Minibinder variants against a NIPSNAP domain-containing protein

The target is a NIPSNAP domain-containing protein from Hyphomonadaceae.

Target sequence: MRLIHSLKITGVALTVALAGCITSATAQEPAAEAATADDGYPLVSGDFWEITGVDIKPGGGLYYANHLADRWRASQEFAKSQGWIKGYMVFGNYYNRAGEPDLYLVTIMEKIPSGPESEAQYAAFREWAEASTEQLVSENADRAEFREITGTTLLQEMNFRD

Starting binder sequence: SIDEDDRKLFEKEVIVRMMKQLIERLAEFYEASGGKITFHLIYLVDEAIDAAKRNRKGEITDDLFANKLFQIAMGMYF

All structures and changes in binding described here are computational predictions, not laboratory measurements.

1. Asp5Ile replaces an acidic residue in the binder's first helix that has no consistent target contact. The substitution is expected to reduce affinity sharply. The variant cannot be placed reliably on the target, so contacts offer no explanation.

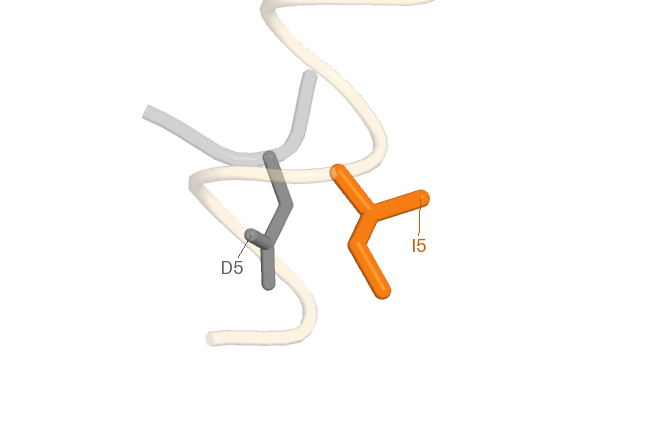
Asp5Ile, with the old side chain gray and the new one orange; target residues, blue in other close-ups, are too distant to be drawn. Here and below, any dashes link polar atoms that lie close in one sampled model; a bond that most other predictions lack is treated as absent in the text.

2. Asn55His puts an imidazole ring in helix 3 of the starting design, where the asparagine makes no lasting contact with the target. A large reduction in affinity is expected. No dependable binding arrangement emerges, and the cause is unclear.

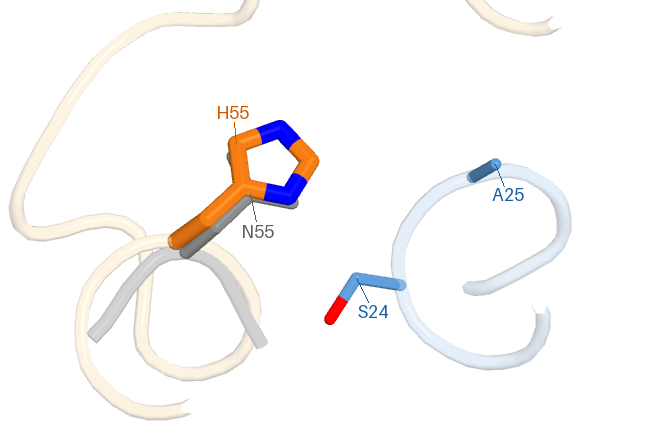
Asn55His with target Ser24 and Ala25.

3. Lys12Val exchanges a loop lysine, also without a regular target partner, for a short, branched hydrophobe. This is expected to reduce affinity greatly. The binder's placement becomes uncertain; valine may suit the loop's backbone poorly, though no contact shows this.

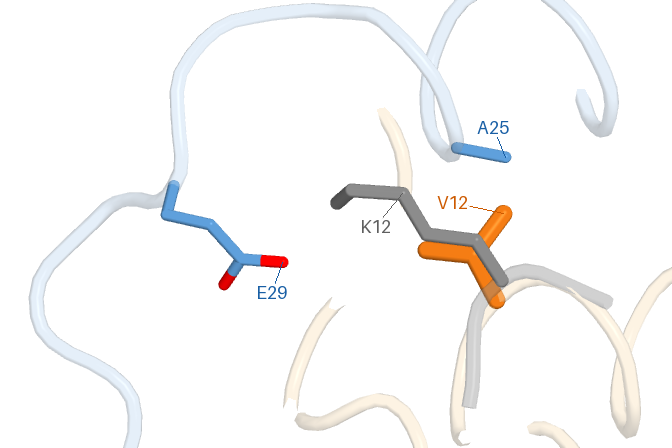
Lys12Val with target Ala25 and Glu29.

4. Phe65Asn substitutes a small amide for a helix 4 ring that does not steadily touch the target. Affinity is expected to fall steeply, and the complex has no reliable geometry. The phenylalanine may help support the binder's own fold.

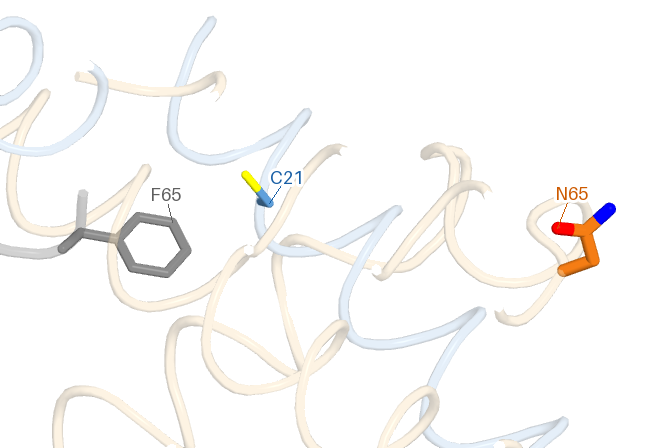
Phe65Asn with target Cys21.

5. Asn55Leu returns to the unengaged asparagine in helix 3 with an aliphatic side chain. Like histidine, leucine is expected to reduce affinity severely and leaves the binding mode unresolved. Losing asparagine may therefore matter more than what replaces it. The starting design remains the best design so far.

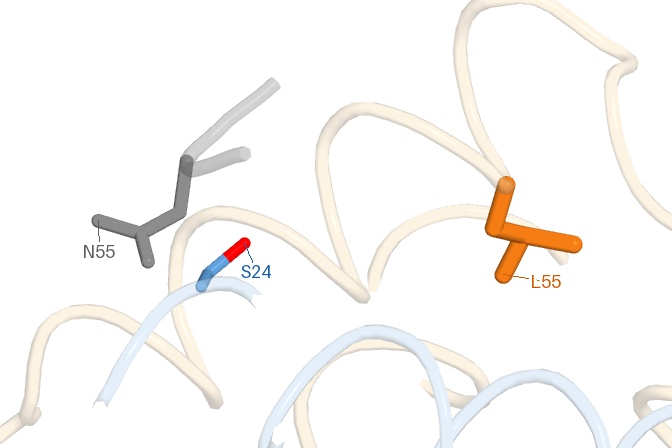
Asn55Leu with target Ser24.

6. Ala32Met lengthens a helix 2 residue that rests against target Val137. It is expected to leave affinity about the same and is not kept. Methionine retains Val137 and reaches target Thr133 and Glu134, while the binder shifts and its Phe29 loses target Ala141. The gains and losses may cancel.

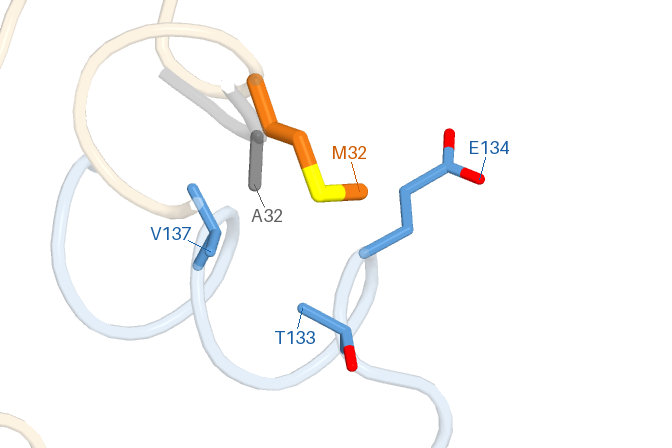
Ala32Met with target Thr133, Glu134 and Val137.

7. Asp5Ile, Val14Tyr and Phe39Pro are made together. Asp5 has no stable partner, Val14 in helix 2 lies against target Gly115 and Pro116, and Phe39 in helix 3 touches target Glu148. The combination is expected to enhance affinity and becomes the best design so far. Tyr14 covers the same glycine and proline, a surface that plausibly suits a flat ring. Pro39 only grazes target Ala144, and Ile5 remains unengaged. The binder repositions, bringing its Met18 against target Tyr122 and its Tyr77 into a hydrogen bond with target Ser132. No single substitution can be credited, and Asp5Ile is carried forward despite its poor result alone.

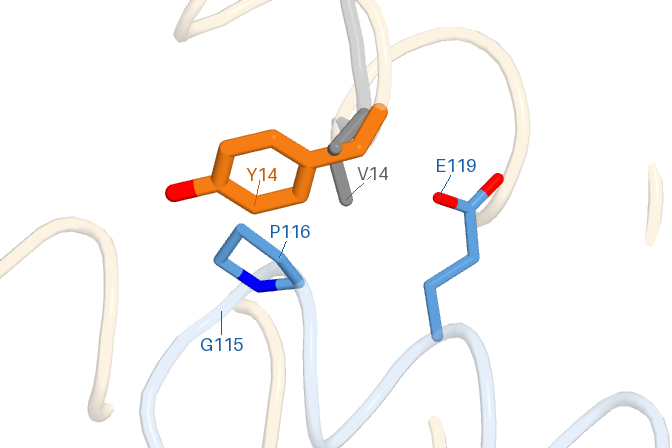
Val14Tyr with target Gly115, Pro116 and Glu119.

8. Arg25Asp reverses a charge in helix 2, where the arginine now touches and hydrogen-bonds to target Thr133. The substitution is expected to enhance affinity greatly and is carried forward. In a shifted complex, Asp25 forms a salt bridge with target Arg126 and a hydrogen bond with target Tyr122, and binder Gln21 also reaches Arg126. Charge complementarity is the likely reason: in the starting design, this position held a positive charge close to that same target arginine.

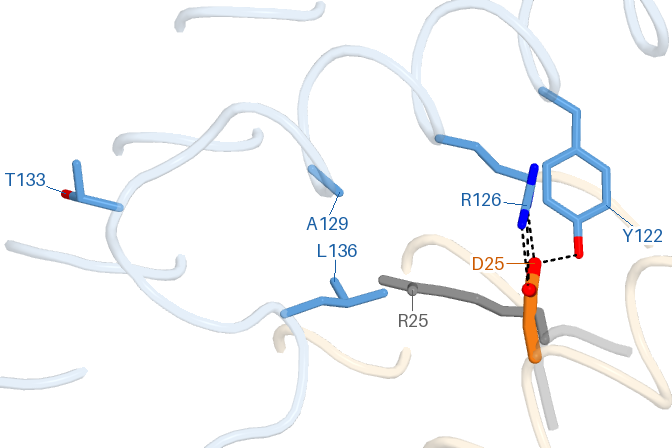
Arg25Asp with target Tyr122, Arg126, Ala129, Thr133 and Leu136.

9. Asn67His alters a helix 4 residue that touches target Ile112 and Pro113 and hydrogen-bonds to Ser118. Little change in affinity is expected, so asparagine stays. As the binder shifts, histidine hydrogen-bonds to target Glu50 and lies against Met109 and Ile112, apparently trading one set of contacts for another of similar worth.

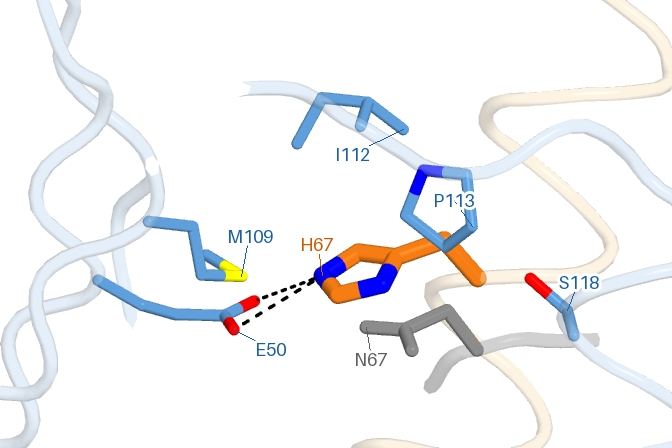
Asn67His with target Glu50, Met109, Ile112, Pro113 and Ser118.

10. Asp25Pro replaces the carboxylate paired with target Tyr122 and Arg126. This is expected to reduce affinity sharply. Proline only brushes those residues, and new hydrophobic contacts elsewhere, with target Leu14 and Leu18, do not compensate. Besides losing the polar interactions, proline probably distorts helix 2, since it lacks a backbone amide hydrogen.

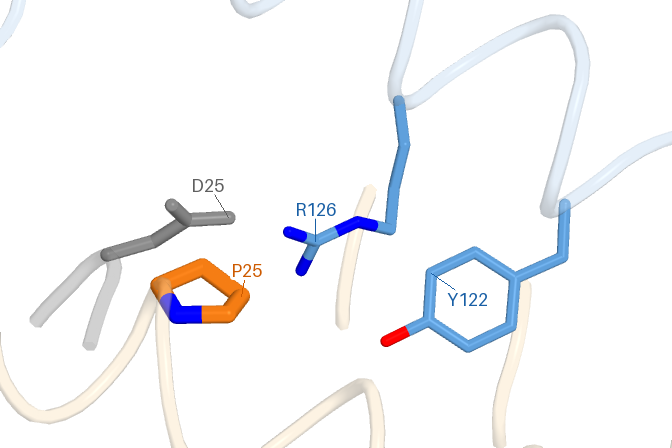
Asp25Pro with target Tyr122 and Arg126.

11. Phe29Asp, Ala32Ile and Tyr43Thr change helices 2 and 3 together. Phe29 touches target Asn140, Ala32 touches target Val137, and Tyr43 lies across target Ile149 and Gly151 while hydrogen-bonding to Thr152. The variant is expected to reduce affinity substantially. Asp29 and Ile32 both meet Val137, Thr43 hydrogen-bonds to the backbone of Ile149, and binder Glu47 takes over the bonds to Thr152. Losing aromatic surface or placing a carboxylate against valine could be costly, but the effects cannot be separated.

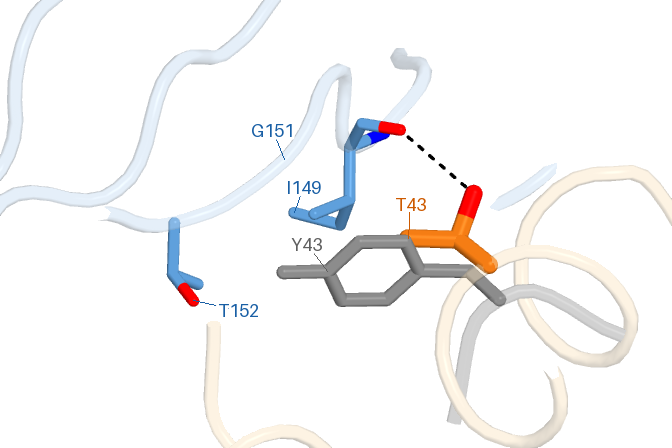
Tyr43Thr with target Ile149, Gly151 and Thr152.

12. Phe70Asn changes a helix 4 ring seated among target Trp84, Gln121, Tyr122 and Phe125. A large drop in affinity is expected. Asparagine hydrogen-bonds to Gln121 and still touches Tyr122, but loses Trp84 and Phe125, while binder Asn67 loses its bond to target Ser118. A small amide probably cannot fill this aromatic pocket.

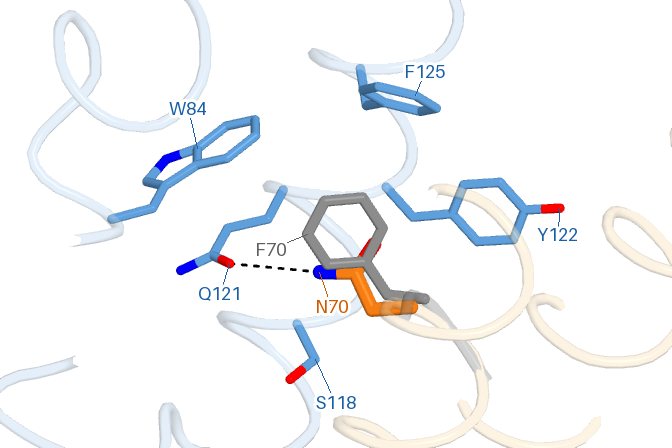
Phe70Asn with target Trp84, Ser118, Gln121, Tyr122 and Phe125.

13. Asp25Ala puts a methyl side chain in place of the aspartate bonded to target Tyr122 and Arg126. It is expected to reduce affinity, leaving variant 8 the best design so far. Alanine makes only glancing contact with either residue, and binder Gln21 loses Arg126 as the complex shifts. Because alanine favors helices, the loss points to the carboxylate itself; proline's larger penalty may reflect added backbone strain.

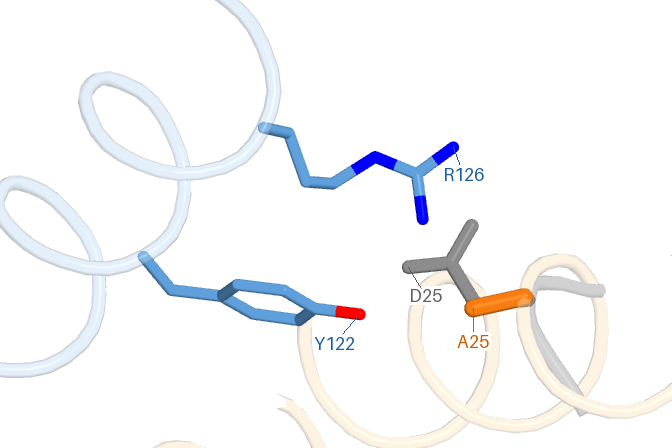
Asp25Ala with target Tyr122 and Arg126.

14. Asp6Leu swaps a helix 1 aspartate with no persistent target contact for a hydrophobe. The substitution is expected to enhance affinity, and this variant becomes the best design so far. Leu6 itself only skims target Leu18, but the binder shifts so that its Ile2, Ile5 and Leu9 meet target Gly11, Thr15 and Leu18, respectively. The benefit seems indirect: removing the charge may let helix 1 settle against this largely nonpolar target helix.

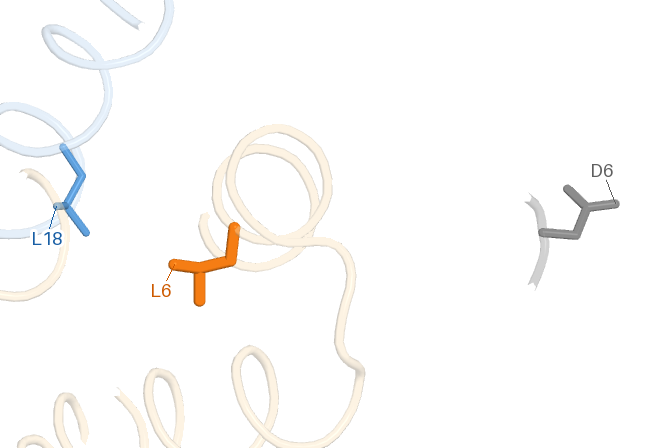
Asp6Leu with target Leu18.

15. Gln21Ile replaces a helix 2 amide that lies against target Tyr122 and Arg126. Affinity is expected to stay about level, and glutamine is retained. Isoleucine touches the same residues, suggesting that this contact does not depend on the amide.

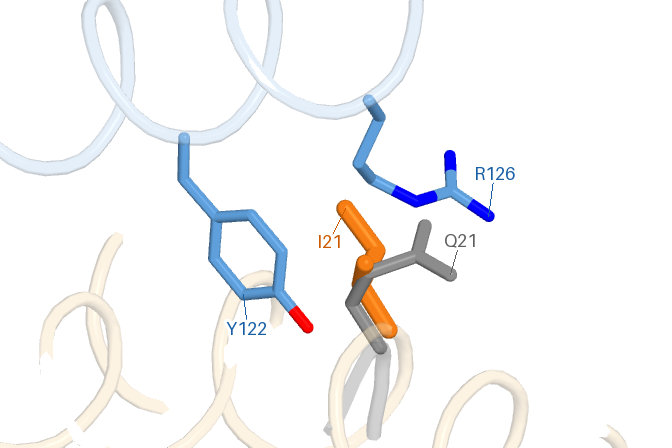
Gln21Ile with target Tyr122 and Arg126.

16. Ala32Glu introduces a charge where alanine touches target Val137. No appreciable change in affinity is expected, and alanine stays. Glutamate keeps that contact and adds a hydrogen bond to target Asn140, whose value may be offset by the cost of shedding water. Together with Ala32Met, this suggests a tolerant position.

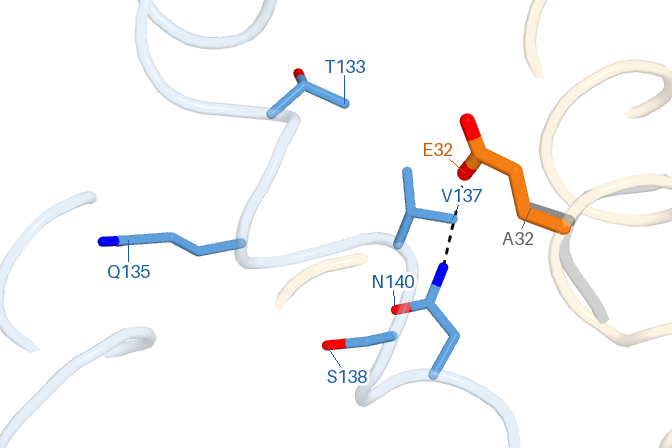
Ala32Glu with target Thr133, Gln135, Val137, Ser138 and Asn140.

17. Asp3Glu, Asn67His and Phe78Leu are combined. Asp3 in helix 1 has no regular partner, and Asn67 contacts target Ile112, Pro113 and Ser118. The terminal Phe78 sits against target Thr52, Leu105 and Ile149, its backbone hydrogen-bonding to Tyr64 and His67. The set is expected to leave affinity roughly unchanged and is not kept. Glu3 stays unengaged, while His67 gains target Met109 and lacks the Ser118 bond. Leu78 keeps Thr52 and Ile149 but loses Leu105, and its backbone bonds to target Tyr64 and Arg147. Leucine may preserve enough hydrophobic contact, although opposing effects could be hidden in the combination.

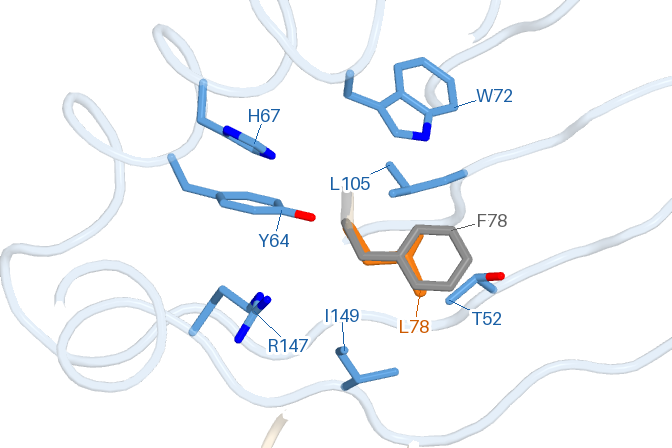
Phe78Leu with target Thr52, Tyr64, His67, Trp72, Leu105, Arg147 and Ile149.

The best design overall is variant 14, which carries Asp5Ile, Asp6Leu, Val14Tyr, Arg25Asp and Phe39Pro. Its interface is modelled with confidence, and its predicted affinity is far higher than that of the starting design.

Final binder sequence: SIDEILRKLFEKEYIVRMMKQLIEDLAEFYEASGGKITPHLIYLVDEAIDAAKRNRKGEITDDLFANKLFQIAMGMYF

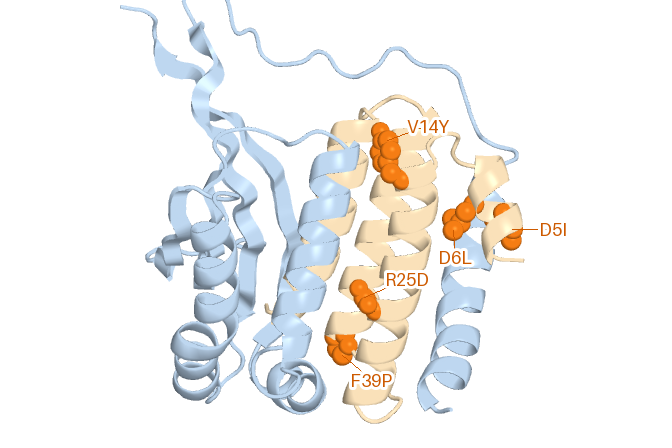
The final complex, with the target pale blue, the binder pale orange and side chains that differ from the start shown as orange spheres.

The predictions favor a binder that engages the region around target Tyr122 with both charge and aromatic packing. The clearest preferences are an aspartate at binder position 25, facing target Arg126 and Tyr122, and a phenylalanine at position 70, among target Trp84, Tyr122 and Phe125. They also favor a nonpolar face on binder helix 1, including Leu6, toward the target helix bearing Leu18.

Binder Tyr14 over target Gly115 and Pro116, and Tyr43 along the target strand from Ile149 to Thr152, are supported only by combined substitutions. Binder His40 and Tyr77 make extensive modelled contacts but are untested. Positions 21, 32 and 67 accept the alternatives tried without predicted gain, and position 78 may tolerate a smaller hydrophobe.

The predictions disfavor arginine, alanine or proline at binder position 25, a small polar residue at 70, and the combination that removes the rings at 29 and 43. They also argue for keeping binder Lys12, Asn55 and Phe65: none steadily touches the target in the starting design, yet every replacement tried there is expected to reduce affinity greatly.